# A minibinder for an IS200-like transposase domain

The target is the transposase IS200-like domain-containing protein from Kuenenia stuttgartiensis.

Target sequence: MFMSRIAHMVVPETSHHITQRGKRRLQTFLCDEDYEVYINLTFQWCRRWDIEICAYCLLPNHVHLIAVPPSENALSQAIGEAHRRYTRRVNFREGWRGRLW

Starting binder sequence: MEEARLRLEKKRIGDEDYYLLVIRLRDDDGELELEILFPAGELDRARVGVKPPNDGPAVFQPVLLASEDYPDLRFEF

Every structure and binding effect described here is predicted by computation, not measured.

## The binder's strands and the target surface around Cys57

Q: Trial 1 changes binder proline 71 to methionine. How does it compare with the start?

A: It outperforms the start in silico and becomes the parent sequence, the base for further substitutions. Neither side chain makes steady contact with the target from this fifth-strand position, and binder Ile23 loses its packing on target Ala55. The contacts do not explain the gain, though methionine may suit a strand better than proline.

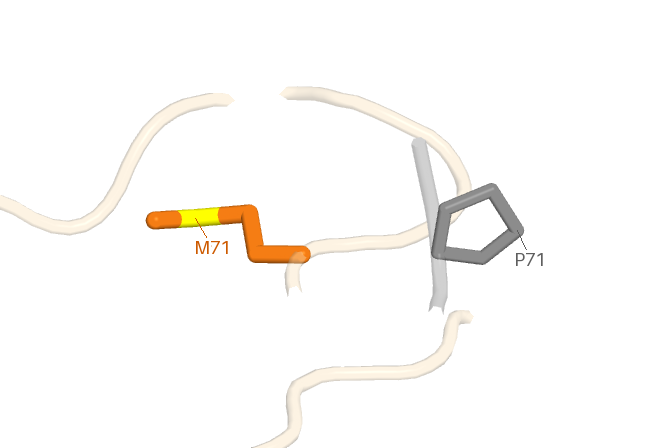
Proline 71 to methionine, old side chain gray and new orange, with no target residue (blue in close-ups) near enough to draw. Here and below, any dashes link polar atoms that lie close in one sampled model; the text goes by what most predictions agree on, which may be fewer bonds.

Q: What follows when trial 2 changes binder isoleucine 36 to tyrosine?

A: The variant underperforms badly in silico. On the third strand, Ile36 rests against target Cys57 and His64, whereas tyrosine yields no reliable model of the complex. Its large ring may not fit there.

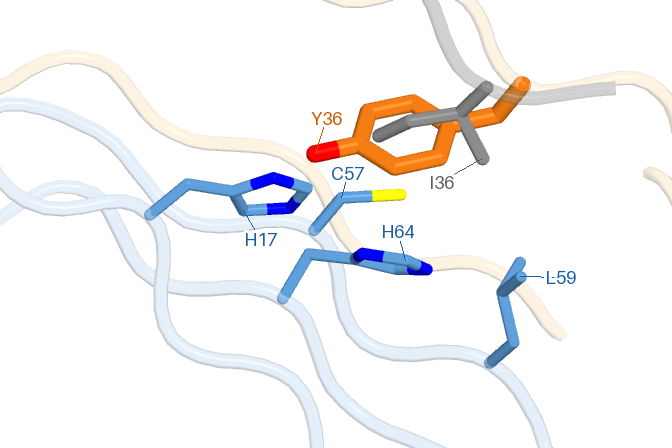
Isoleucine 36 to tyrosine, with target His17, Cys57, Leu59 and His64.

Q: Trial 3 pairs binder glutamate 42 to leucine with valine 50 to alanine. What is the result?

A: In silico, the pair greatly underperforms the parent sequence. Loop residue Glu42 lies against target Pro60, and fourth-strand Val50 grazes target Cys54 and Ala55. The variant cannot be placed with confidence, and neither substitution can be blamed alone.

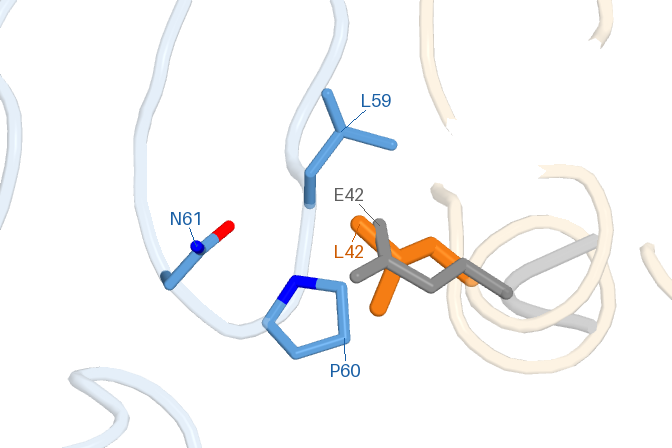
Glutamate 42 to leucine, with target Leu59, Pro60 and Asn61.

Q: How does trial 4 fare, changing binder valine 48 to alanine and glycine 49 to alanine?

A: It underperforms by a wide margin in silico. In the parent sequence, Val48 contacts target Cys57 and Gly49 forms a backbone hydrogen bond with target Tyr56. The variant's placement is uncertain. Trimming one side chain, enlarging the other, or both may disturb this strand pairing.

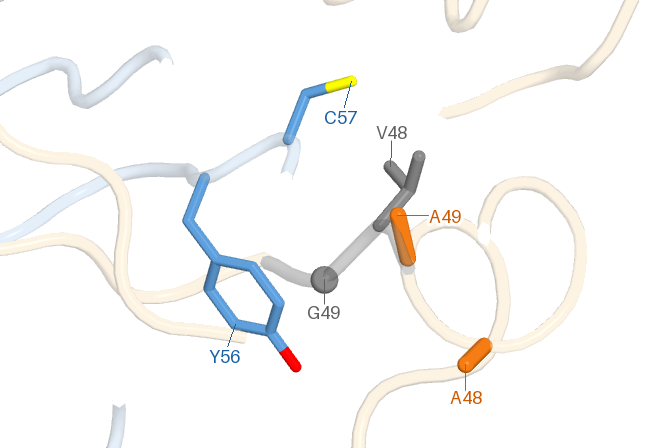
Valine 48 to alanine and glycine 49 to alanine, overlaid on the earlier pose beside target Tyr56 and Cys57.

## The binder's third and fourth strands

Q: Trial 5 changes binder glycine 30 to tryptophan. What happens?

A: This substitution strongly outperforms the parent sequence in silico and is carried forward. Gly30 has no lasting target contact, while Trp30 covers target Thr14, Ser15, Cys54 and Val68. The broad ring probably helps by burying additional surface. Binder Met1 also gains a backbone hydrogen bond to target Glu52, although binder Asp27 now brings a like charge near that glutamate.

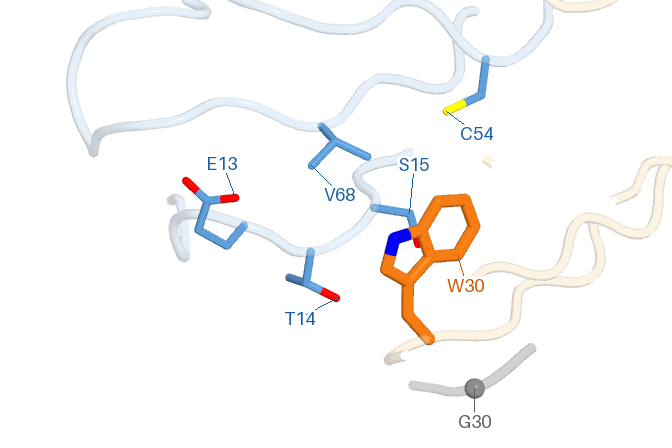
Glycine 30 to tryptophan, with target Glu13, Thr14, Ser15, Cys54 and Val68.

Q: What does binder leucine 34 to methionine do in trial 6?

A: It roughly matches the parent sequence in silico and is not kept. Methionine retains leucine's contacts with target His17 and Ile66 and also reaches His64, while binder Asp27 no longer sits near target Glu52. Either hydrophobic side chain seems adequate.

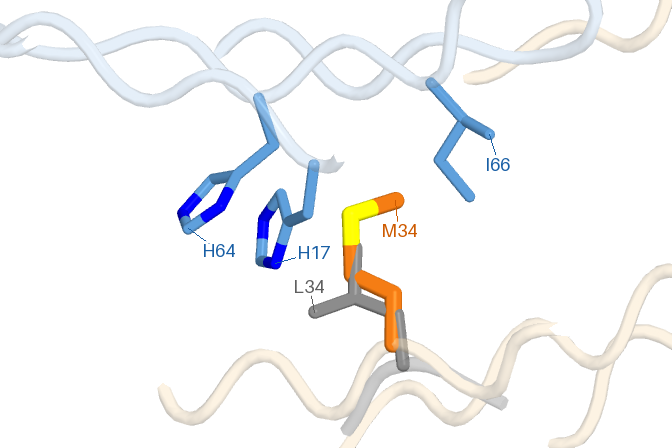
Leucine 34 to methionine, with target His17, His64 and Ile66.

Q: Trial 7 changes binder valine 50 to glycine. How does it compare?

A: The variant underperforms severely in silico. Both residues only brush target Cys54, Ala55 and Tyr56, with glycine also skimming Phe43, and binder Met1 loses its hydrogen bond to target Glu52. These small changes hardly explain the drop. Glycine may loosen the fourth strand or the binder's core.

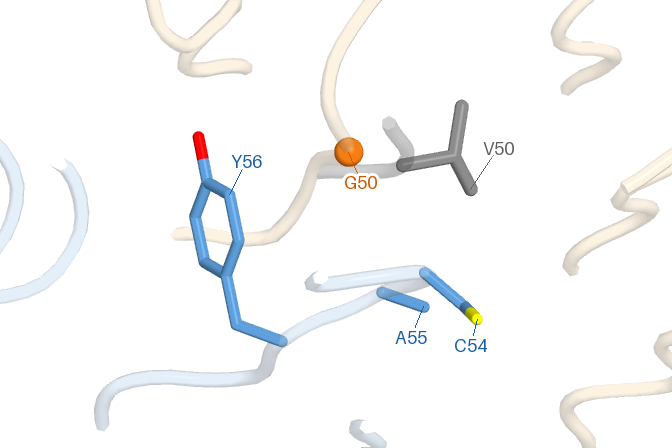
Valine 50 to glycine, with target Cys54, Ala55 and Tyr56.

Q: Trial 8 combines binder leucine 34 to isoleucine with isoleucine 36 to glutamine. What comes of it?

A: Together they underperform heavily in silico. Ile34 still meets target His17 and Ile66. Gln36 keeps contact with target His64 and hydrogen-bonds to it, but gives up Cys57. Binder Glu42 also leaves target Pro60, and binder Arg45 loses its hydrogen bond to target Gln27. A polar amide may suit position 36 poorly, but the substitutions are not tested separately.

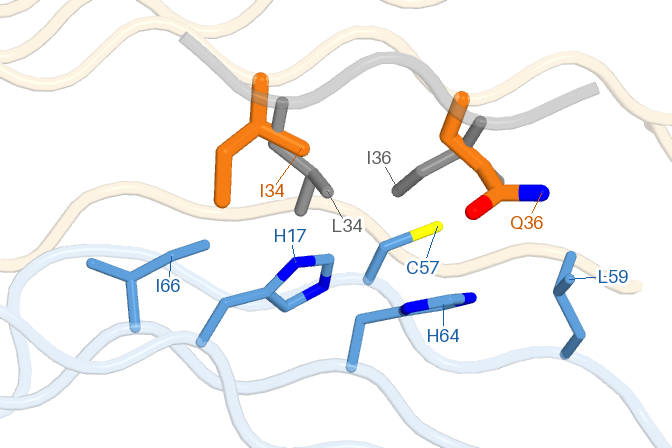
Leucine 34 to isoleucine and isoleucine 36 to glutamine, with target His17, Cys57, Leu59, His64 and Ile66.

Q: What is the effect of binder phenylalanine 38 to lysine in trial 9?

A: In silico, it underperforms the parent sequence by a long way. Phe38 leans on target Leu59, and with lysine no dependable arrangement emerges. A flexible, charged side chain is probably a poor partner for that leucine.

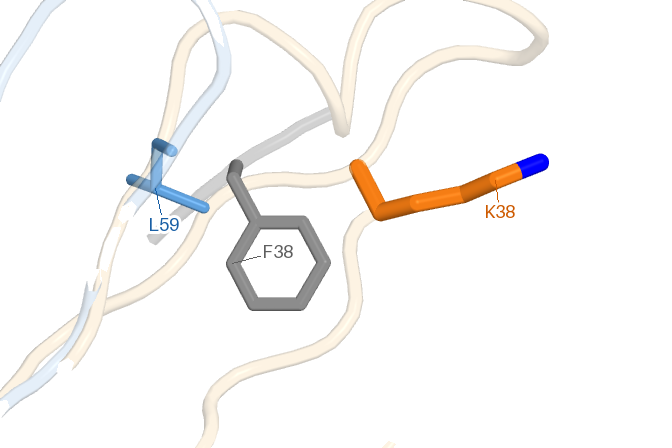
Phenylalanine 38 to lysine, overlaid on the earlier pose beside target Leu59.

## Around target Cys54 and Phe43

Q: Trial 10 changes binder leucine 25 to proline. How does the design respond?

A: It underperforms sharply in silico. From the second strand, Leu25 contacts target Cys54, Ala55 and Ile66. Proline holds none of these, and the binder shifts. Binder Lys51 gains a salt bridge to target Glu52, but binder Met1 loses its contacts with target Glu52 and Cys54. Proline, which lacks a backbone amide hydrogen, may also distort the strand.

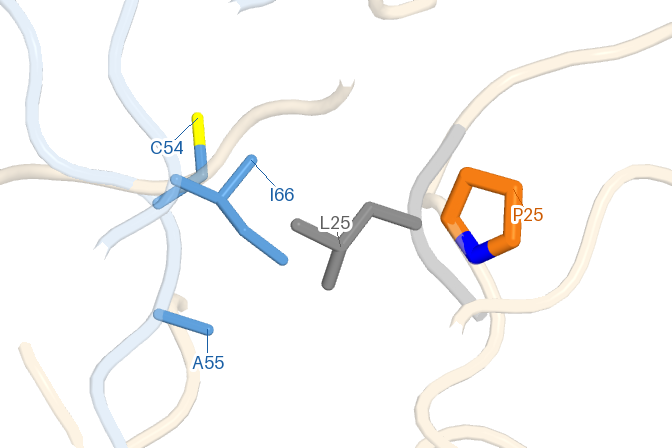
Leucine 25 to proline, with target Cys54, Ala55 and Ile66.

Q: Where does binder proline 52 to valine leave the design in trial 11?

A: It is about level in silico, so proline stays. This loop position loses its packing on target Phe43. Binder Met1 loses its bond to target Glu52, and binder Leu25 its contact with target Ala55. A new salt bridge from binder Lys51 to target Glu52, with binder Asp27 now farther away, may compensate.

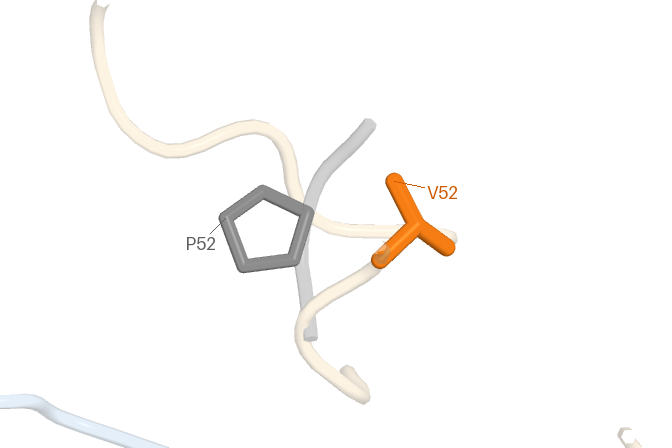
Proline 52 to valine, with the old binder overlaid on the new pose and no target residue near enough to draw.

Q: Trial 12 joins binder leucine 32 to isoleucine with lysine 51 to valine. What is the outcome?

A: The pair outperforms the parent sequence in silico, and both substitutions are retained. Ile32 contacts target Ser15 and Ile66, as leucine does. Val51 preserves the backbone hydrogen bond with target Cys54 and adds packing against target Phe43, Ile53, Cys54 and Tyr56. Binder Asp27 also moves clear of target Glu52. Covering that hydrophobic patch plausibly helps, and both new residues favor strands, but neither earns the credit alone.

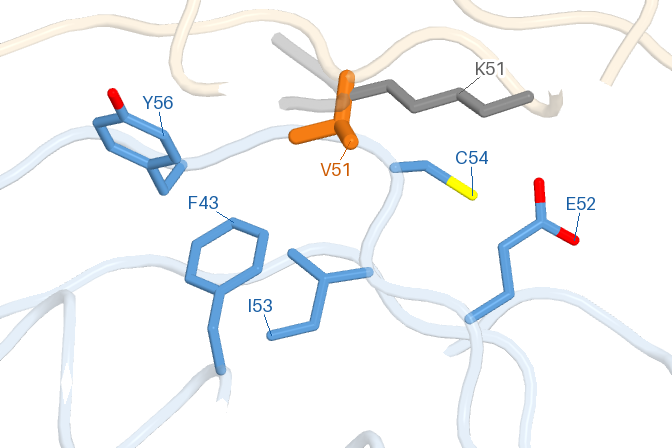
Lysine 51 to valine, with target Phe43, Glu52, Ile53, Cys54 and Tyr56.

## Across the target surface from Ser15 to Leu59

Q: How does binder glutamate 31 to aspartate perform in trial 13?

A: It makes little difference in silico and is not adopted. Third-strand Glu31 only grazes target Ser15, and the shorter aspartate keeps the charge without any steady contact. That light touch appears dispensable.

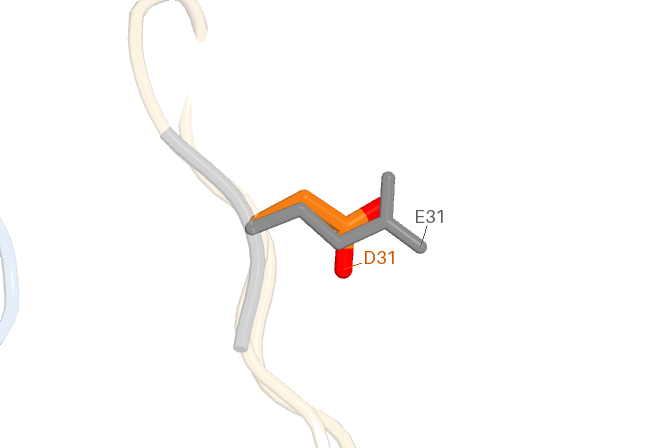
Glutamate 31 to aspartate, with no target residue near enough to draw.

Q: Trial 14 repeats binder leucine 34 to methionine on the current parent sequence. What happens here?

A: The two are again comparable in silico, and leucine remains. Methionine adds target His64 to the contacts with His17 and Ile66, and binder Ile32 picks up target His16. Extra contacts need not strengthen predicted binding.

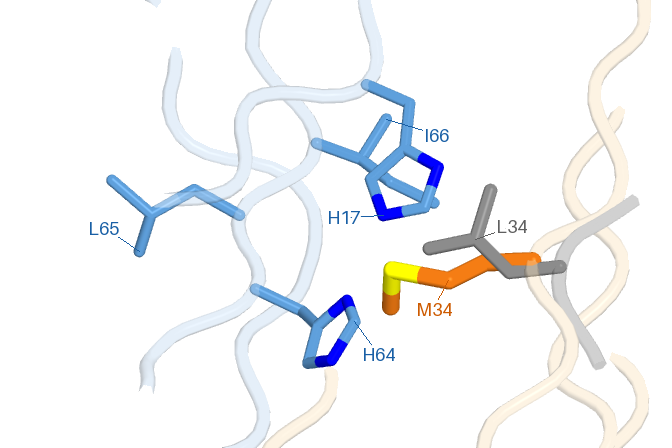
Leucine 34 to methionine, with target His17, His64, Leu65 and Ile66.

Q: What if binder leucine 34 to methionine comes with alanine 46 to valine, as in trial 15?

A: The result is a near tie in silico, and neither is kept. Met34 and Ile32 make the same contacts as in trial 14. Loop residue Ala46 only skims target Leu58 and Leu59, whereas Val46 settles against Leu59, which binder Ile36 now also reaches. The added packing brings no evident benefit.

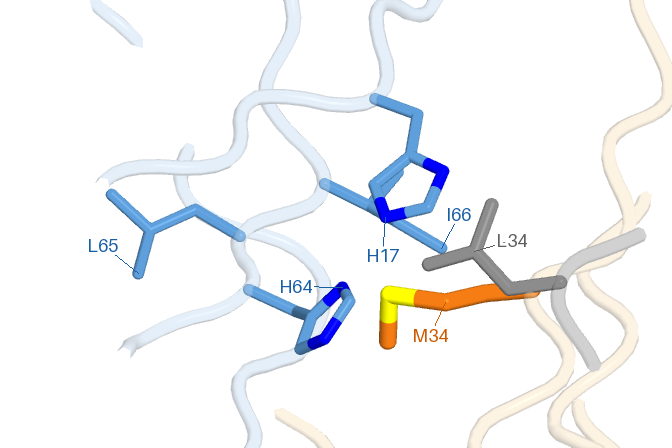
Leucine 34 to methionine in trial 15, beside target His17, His64, Leu65 and Ile66.

Q: Trial 16 changes only binder alanine 46 to valine. How does it do?

A: It performs much like the parent sequence in silico, so alanine stays. Binder Val46 and Ile36 again gain packing on target Leu59. With trial 14, this suggests that trial 15 combines two neutral substitutions rather than two that cancel.

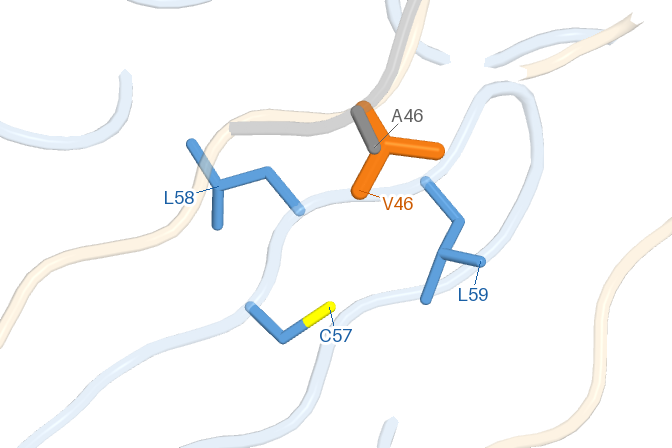
Alanine 46 to valine, with target Cys57, Leu58 and Leu59.

Q: Trial 17 changes binder isoleucine 23 to tryptophan and alanine 46 to serine. What results?

A: The variant greatly underperforms in silico. In the parent sequence, second-strand Ile23 lightly touches target Ala55 and Ile66, as Ala46 does target Leu58 and Leu59. The variant gives no trustworthy complex. Crowding by tryptophan is plausible, but tolerance of valine at position 46 does not clear the polar serine.

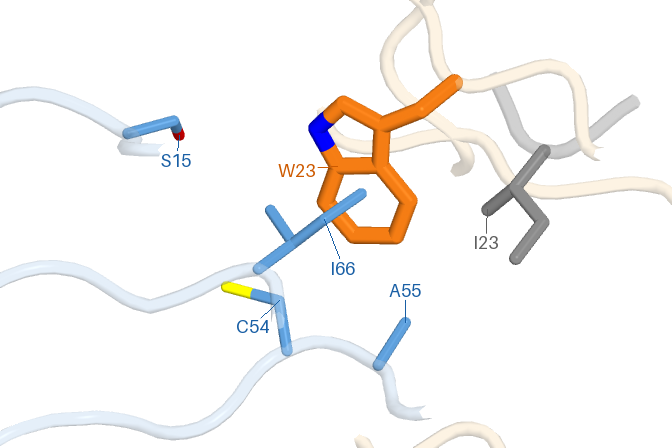
Isoleucine 23 to tryptophan, with target Ser15, Cys54, Ala55 and Ile66.

## The whole interface

The best design comes from trial 12 and far outperforms the start in silico. It carries proline 71 to methionine, glycine 30 to tryptophan, leucine 32 to isoleucine and lysine 51 to valine.

Final binder sequence: MEEARLRLEKKRIGDEDYYLLVIRLRDDDWEIELEILFPAGELDRARVGVVPPNDGPAVFQPVLLASEDYMDLRFEF

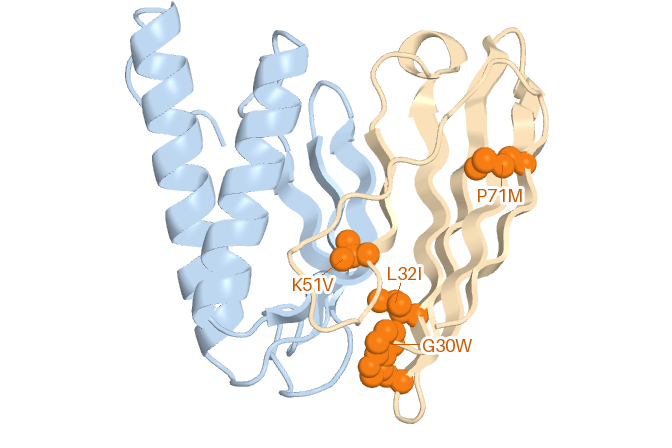
The final complex, with the target pale blue, the binder pale orange and side chains that differ from the start as orange spheres.

The predictions favor a binder that pairs its backbone with the target's, through binder Arg47, Gly49 and Val51 opposite target Leu58, Tyr56 and Cys54. Binder Arg45 and Arg47, both untested, add polar links to target Gln27 and Asp32 respectively.

They also favor hydrophobic cover over the target's sheet. On the binder, that means tryptophan at 30, leucine at 25, leucine or methionine at 34, isoleucine at 36, phenylalanine at 38, and Ile32 together with Val51. Away from the target, methionine is preferred to proline at 71.

The predictions disfavor proline at binder position 25, tyrosine at 36, lysine at 38 and glycine at 50. With less certainty, because each comes with a second substitution, they also argue against tryptophan at 23, glutamine at 36 and alanine at 48, 49 or 50.